Client: The target is an MmcQ/YjbR family DNA-binding protein from Vibrionaceae: MCDEESRVIRNEYIDYLLAKPCCEDSFPFGPEAHVFKVFNKMFALIGYRNEQLSITLKAAPEDVTFLTEEFTSIERGYHMNKKHWITITPSSDITVSMIEAWIDDSYSLVTSKLTKLEKSQIKK

The starting antibody Fv, numbered sequentially along each chain, is: VH: QITLKESGPTLVKPTQTLTLTCTFSGFSLSRGAVRLSWIRQPPGKALEWLASIRSDDLKMYNPSLKSRLTVTKDTSKNQVVLTMTNMDPVDTATYYCARVGRFNLDYWGQGTLVTVSS VL: DIQMTQSPSSLSTSVGDRVTITCRASQDVYDGVAWYQQKPGKAPKLLIYDADTLQSGVASRFSGSGSGTDFTFTISSLQPEDVATYFCQQKHSYPSTFGQGTKLEIK

This is the structural model for those sequences.
Amino acid sequence: MCDEESRVIRNEYIDYLLAKPCCEDSFPFGPEAHVFKVFNKMFALIGYRNEQLSITLKAAPEDVTFLTEEFTSIERGYHMNKKHWITITPSSDITVSMIEAWIDDSYSLVTSKLTKLEKSQIKK
Amino acid sequence: QITLKESGPTLVKPTQTLTLTCTFSGFSLSRGAVRLSWIRQPPGKALEWLASIRSDDLKMYNPSLKSRLTVTKDTSKNQVVLTMTNMDPVDTATYYCARVGRFNLDYWGQGTLVTVSS
Amino acid sequence: DIQMTQSPSSLSTSVGDRVTITCRASQDVYDGVAWYQQKPGKAPKLLIYDADTLQSGVASRFSGSGSGTDFTFTISSLQPEDVATYFCQQKHSYPSTFGQGTKLEIK
């Protein structure tokens, strides 16, 4: 895969993340760690590990245990609460629709803990 | 409103393959992270999770039964199909399909009793 | 697999009484426990998730508590419609597993 294809794939995930209601992005740990938040709560991080794209997302604990056992390219979250976070290195056995679904899960988990006022702003 | 209903044979002979269909309405498995699970309950015993399938076709199986189970979906028909091979009398149970909402089993079908006997 | 052990296996008590059911996990499941009510001939109904969070539309007399390995489900004042079997479920580790159930009756 050439650098242009890798950049296009990364940008597609960034666009998907930014389309989430009230999503704000930043680089609090430098240019290699792209963080996505909703009401100041992180739900995604895009970065690089060993020069490969990595995506870190919140997941239900049951899914953390399942996914890390079933996919060698999925690990418990690096520098994150290992009960609630996974880090995905995209690979041939993981489809774009799977990653987008896991992004949706992460967003939903984080937004489920928001106040009623905050939730209303997401749906307006 | 969300509904789920299990259908299939109520009597199966040992060694035969069981095929159950869950027909649902009020939600879709065509996109998002929605899941449908199969759970069984032998008479007087605990519930046992069997398999789940997600809208993106990610399939999960109970490791103790994985070699015997297959789950598939037909999103155009709002159906999920469970196949379980080599049935045995110990597999006699009520079989449920249920939706996973917000990561919890929030809507269940009424269940179908499957008896495995000669 | 994480084993969930419920006690008691059955309970008979009076309308208005406080009911307590316990569930013990064989390993730490943090707050990853749900409680279900199952009436005869019916599918289970989710009452409580994340150990202590009441599902929407569920009566406030139901509550849950605990973390780690020991969990408690409580009905503060038993009503006639609460006759059912109650199950815990751990949702921390794959595969998810259930307790054997507690049959609740009114004497």

Consultant: All structures and outcomes here are computed predictions, not laboratory measurements.

Client: The first trial pairs VH Arg54→Trp in CDR-H2 with VL Tyr30→Glu in CDR-L1. Is that predicted to harm binding?

Consultant: No, it is likely beneficial, and this becomes the current lead. VH position 54 trades a salt bridge with target Asp105 for packing against Asp63, Leu67 and Trp102. VL Glu30 keeps the contact with target Lys83 and adds a hydrogen bond to His84. Salt bridges also appear from VH Arg35 to target Asp105 and from VL Asp28 to target Lys83. Neither replacement can be credited alone.

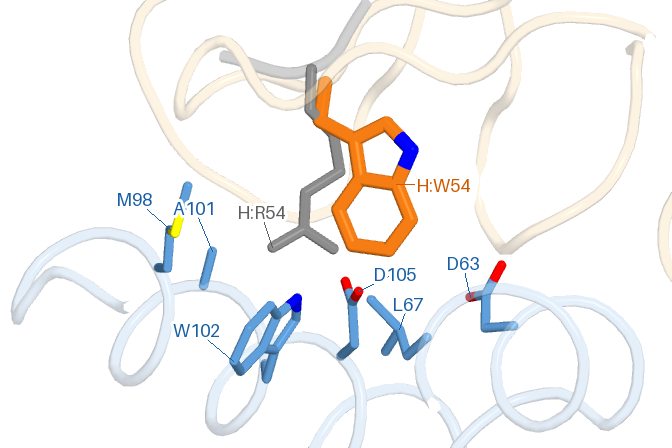
VH Arg54→Trp, old side chain gray and new orange, with target residues including Asp63, Leu67, Trp102 and Asp105 in blue. In every panel, a dashed line is a polar contact in that particular model; the discussion ignores those that don't recur across predictions.

Client: If we make VH Phe103→Ile in CDR-H3, do we lose predicted affinity?

Consultant: Yes, it falls sharply, so Phe103 stays. Its ring rests against target Ala60, Asp105 and Leu109, a patch that smaller, branched isoleucine may be unable to span. That is an inference, since the variant cannot be placed reliably on the target.

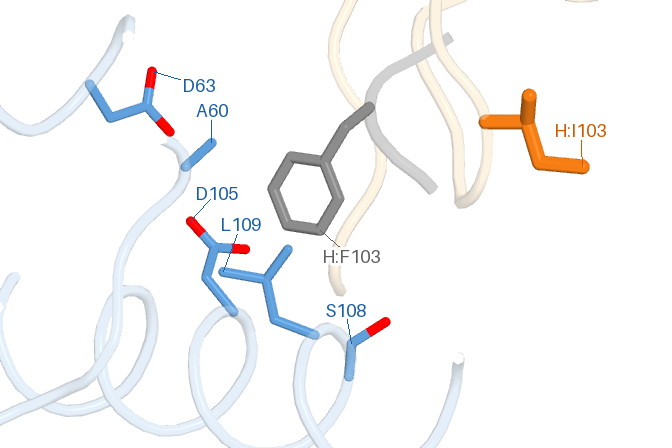
VH Phe103→Ile laid onto the earlier design's pose, near target Ala60, Asp105 and Leu109.

Client: What is your verdict on VL Ser96→Ile in CDR-L3: help, hindrance or neither?

Consultant: A large predicted hindrance, so serine is kept. Ser96 has a hydrogen bond involving the backbone with target Glu62. With isoleucine, the arrangement of the complex becomes uncertain; perhaps a bulky nonpolar group crowds this polar spot.

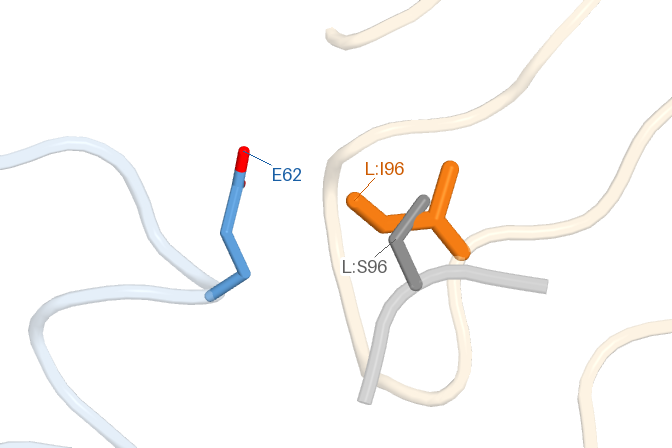
VL Ser96→Ile beside target Glu62.

Client: Is the VL Glu30→Asp variant expected to bind worse?

Consultant: No, about equally in the predictions, and Glu30 stays. The shorter acid gives up the hydrogen bond to target His84 and forms a salt bridge with Lys83, while VL Asp28 loses its own bridge to that lysine. These changes plausibly cancel.

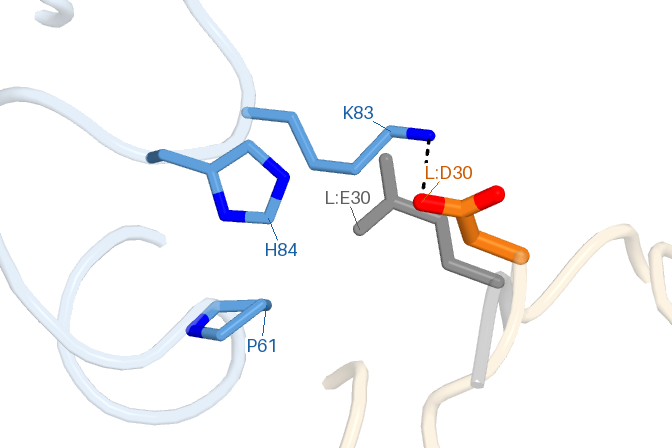
VL Glu30→Asp with target Pro61, Lys83 and His84.

Client: What would you expect from VL His92→Phe in CDR-L3?

Consultant: Expect stronger binding, probably, and Phe92 joins the current lead. Both residues touch target Pro61 and make a backbone-to-backbone hydrogen bond with Glu62, but phenylalanine also lies against target Lys83. Its less polar ring may suit the proline and the lysine's hydrocarbon stem. The gain comes despite losing the VL Asp28 bridge to that lysine.

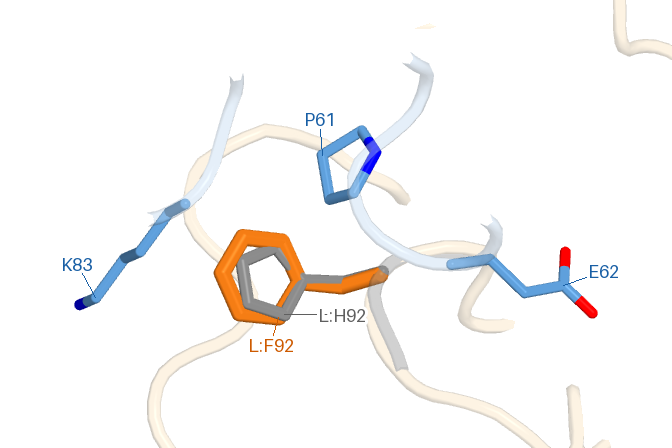
VL His92→Phe with target Pro61, Glu62 and Lys83.

Client: Claim: combining VH Ala33→Thr in CDR-H1 with VH Asp56→Asn in CDR-H2 leaves predicted binding about equal. True or false?

Consultant: False; the variant is predicted to bind better, and both replacements carry forward. Ala33 only grazes target Asp105 and Ser108, whereas Thr33 sits against Asp104 and Asp105. VH position 56 still touches target Met98 and Ala101, while VL Asp50 loses its salt bridge with target Lys113. Fuller packing or less negative charge near this acidic helix could help, but the trial does not separate them.

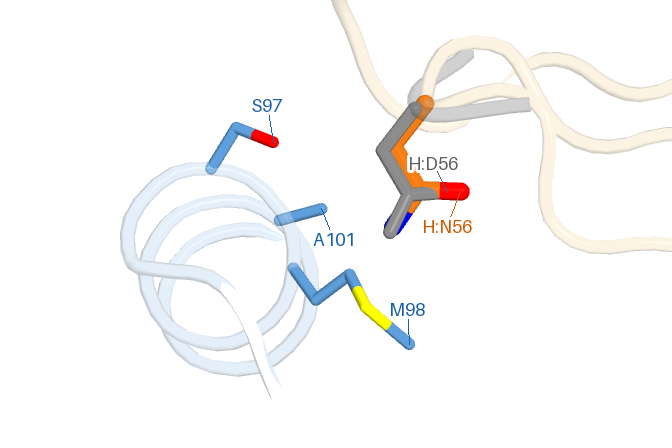
VH Asp56→Asn with target Ser97, Met98 and Ala101.

Client: Is VH Asn56→Thr likely to harm modelled binding?

Consultant: No, it is likely beneficial, and Thr56 enters the current lead. It keeps the contact with target Met98 but loses Ala101, and the bridge between VL Asp50 and target Lys113 returns. The contacts do not clearly explain the gain, since the previous trial improves while losing that bridge.

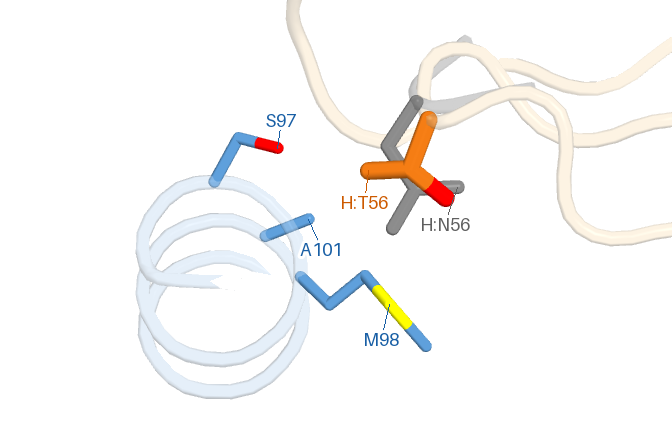
VH Asn56→Thr with target Ser97, Met98 and Ala101.

Client: If we make VH Thr33→Val, does computed affinity drop?

Consultant: No, it is predicted to hold, and Thr33 stays. Valine has a similar shape and meets the same target residues, Asp104 and Asp105. That suggests threonine's hydroxyl is dispensable, even beside these acids.

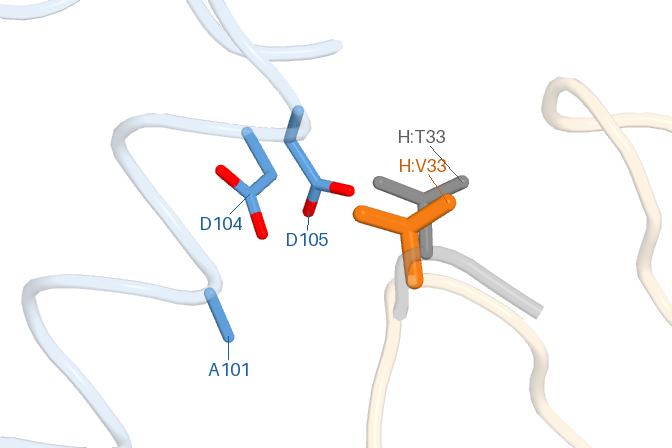
VH Thr33→Val with target Ala101, Asp104 and Asp105.

Client: Is VH Arg31→Ile, in CDR-H1, a help, a hindrance or neither?

Consultant: Neither, really, by prediction, so the current lead stands. Arginine hydrogen-bonds to target Tyr16, while isoleucine makes no lasting contact. The bond apparently adds little, as often happens when water can satisfy the same groups.

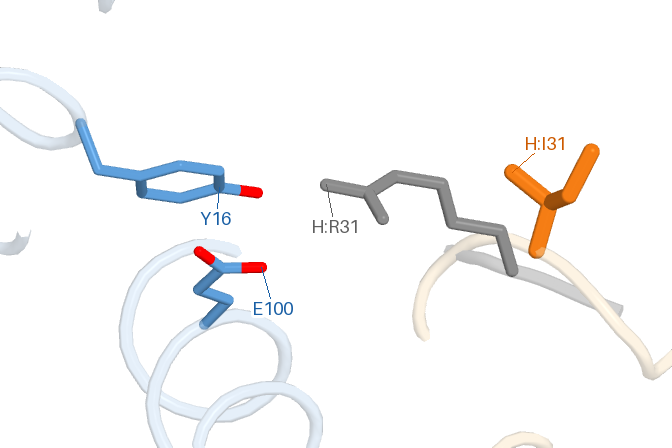
VH Arg31→Ile with target Tyr16 and Glu100.

Client: Is a variant with VH Arg35→Ser in CDR-H1 and VL Ser93→Gln in CDR-L3 expected to bind worse?

Consultant: Yes, far worse in the predictions, and neither is kept. Arg35 forms salt bridges with target Asp63 and Asp105, whereas serine finds no steady partner. VH Phe103 also loses contact with target Ala60. VL position 93 only brushes target Glu62 and Thr65 with either residue. Removing the positive charge between the aspartates seems the likelier cause, though it is not isolated.

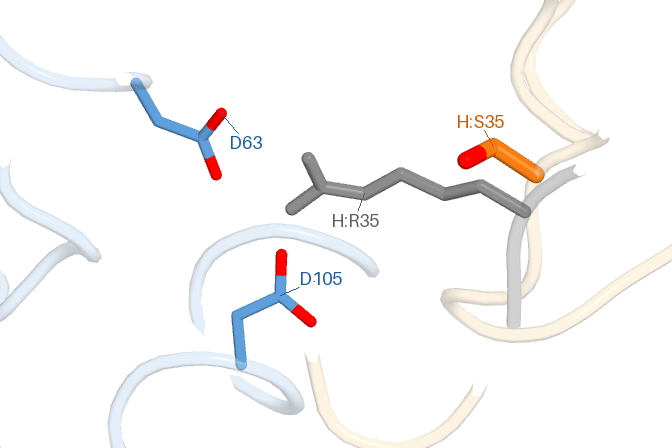
VH Arg35→Ser with target Asp63 and Asp105.

Client: What would you expect if VL Tyr94→Asp were applied in CDR-L3?

Consultant: Expect much weaker binding, so Tyr94 stays. Tyrosine lies against target Thr65 and Phe66, with a backbone hydrogen bond to Thr65. The variant has no dependable docked structure, but presumably suffers from losing the ring, and perhaps from adding negative charge near target Glu62 and Glu69.

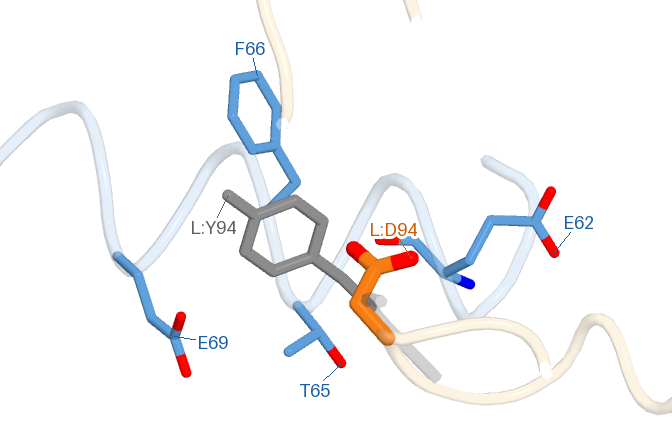
VL Tyr94→Asp with target Glu62, Thr65, Phe66 and Glu69.

Client: Claim: VL Asp50→Trp in CDR-L2 roughly matches the current lead in predicted binding. True or false?

Consultant: True, they are predicted to bind about equally, and Asp50 stays. Tryptophan exchanges the salt bridge with target Lys113 for packing against Ser112 and Lys113. VL Asp31 takes over that bridge, VL Lys91 pairs with target Glu62, and VH Phe103 trades target Ala60 for Ser108. These adjustments may compensate for the lost charge.

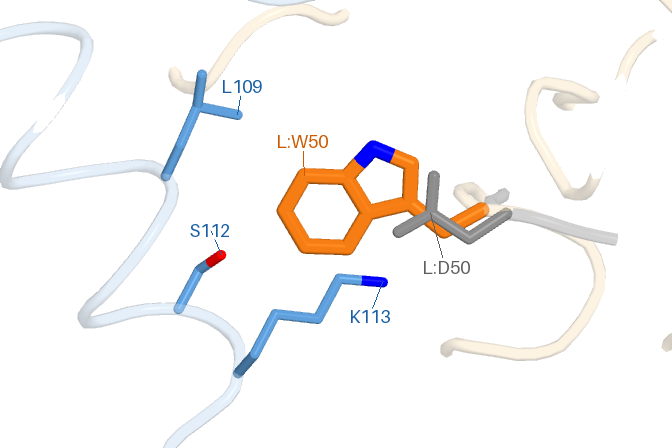
VL Asp50→Trp with target Leu109, Ser112 and Lys113.

Client: Is VH Leu58→Ile in CDR-H2 predicted to be harmful?

Consultant: No, likely neutral, so leucine remains. Both isomers touch target Phe66 and Phe71. Isoleucine also reaches target Met98 and Trp102, and VH Trp54 picks up target Leu67. The added contacts bring no evident benefit, perhaps because leucine already covers this hydrophobic patch adequately.

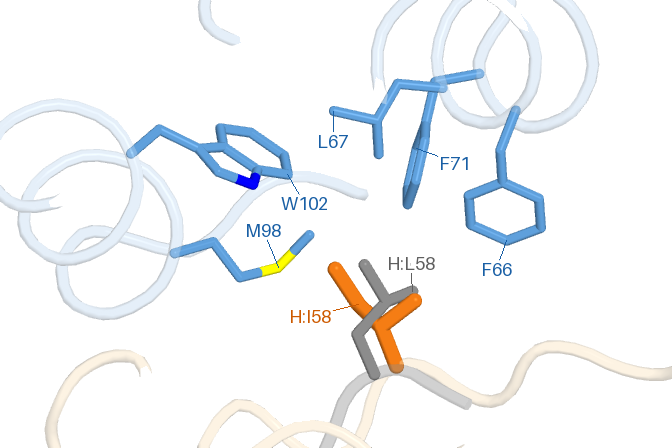
VH Leu58→Ile with target Phe66, Leu67, Phe71, Met98 and Trp102.

Client: If we make VH Arg31→Val, do we lose predicted affinity?

Consultant: No, it is maintained, and Arg31 stays. Like isoleucine, valine drops the hydrogen bond to target Tyr16 without gaining a stable contact, again suggesting that this position contributes little.

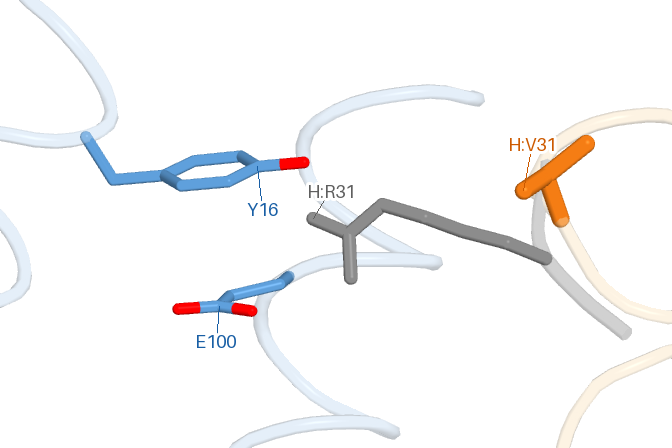
VH Arg31→Val with target Tyr16 and Glu100.

Client: What is your verdict on VH Trp54→Arg, restoring the starting residue: help, hindrance or neither?

Consultant: Neither, the predictions say, and Trp54 is retained. Packing against target Asp63 and Trp102 gives way to a salt bridge with Asp105, and VH framework residue Lys66 gains one with target Glu70. Either chemistry seems to serve here. This hints that VL Glu30 matters in the first trial's gain, but the surrounding design has changed, so that remains uncertain.

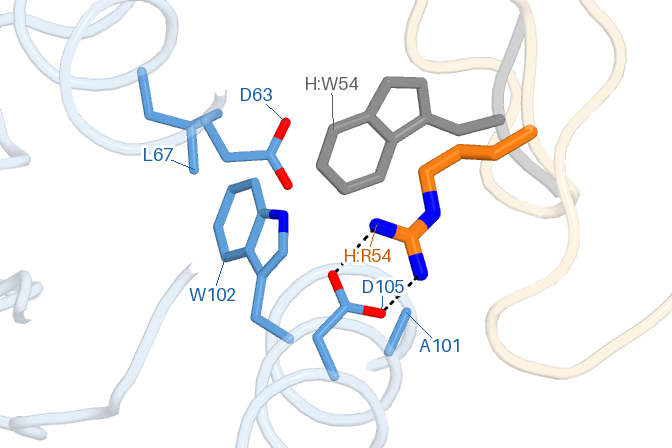
VH Trp54→Arg with target Asp63, Trp102 and Asp105.

Client: Which design ranks best overall?

Consultant: The one carrying VH Ala33→Thr, Arg54→Trp and Asp56→Thr with VL Tyr30→Glu and His92→Phe. It has a confidently modelled interface and is predicted to bind far better than the start: VH: QITLKESGPTLVKPTQTLTLTCTFSGFSLSRGTVRLSWIRQPPGKALEWLASIWSTDLKMYNPSLKSRLTVTKDTSKNQVVLTMTNMDPVDTATYYCARVGRFNLDYWGQGTLVTVSS VL: DIQMTQSPSSLSTSVGDRVTITCRASQDVEDGVAWYQQKPGKAPKLLIYDADTLQSGVASRFSGSGSGTDFTFTISSLQPEDVATYFCQQKFSYPSTFGQGTKLEIK

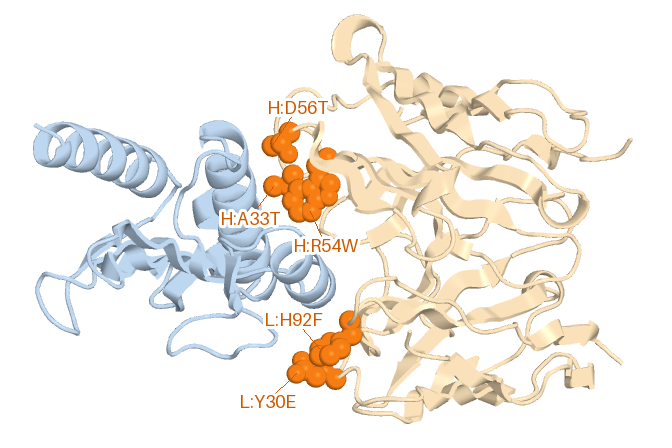
The whole final complex, target pale blue and binder pale orange, with side chains that differ from the start as orange spheres.

Client: What does this target want from a binder?

Consultant: The predictions favor aromatic rings at VH 103, against target Ala60, Asp105 and Leu109; at VL 94, against target Thr65 and Phe66; and at VL 92, where phenylalanine meets target Pro61 and Lys83. They also favor a small serine at VL 96 beside target Glu62, and threonine over asparagine at VH 56 beside target Met98.

Less certainly, because the evidence comes from paired replacements, they favor arginine at VH 35 between target Asp63 and Asp105, an acid at VL 30 near target Lys83 and His84, and a small branched residue at VH 33. VH 31, 54 and 58 and VL 50 tolerate the alternatives tried, and extra contacts alone do not guarantee a gain. The predictions argue against trading the rings at VH 103 and VL 94 for isoleucine and aspartate respectively, putting a bulky nonpolar residue at VL 96 and, probably, removing the positive charge at VH 35.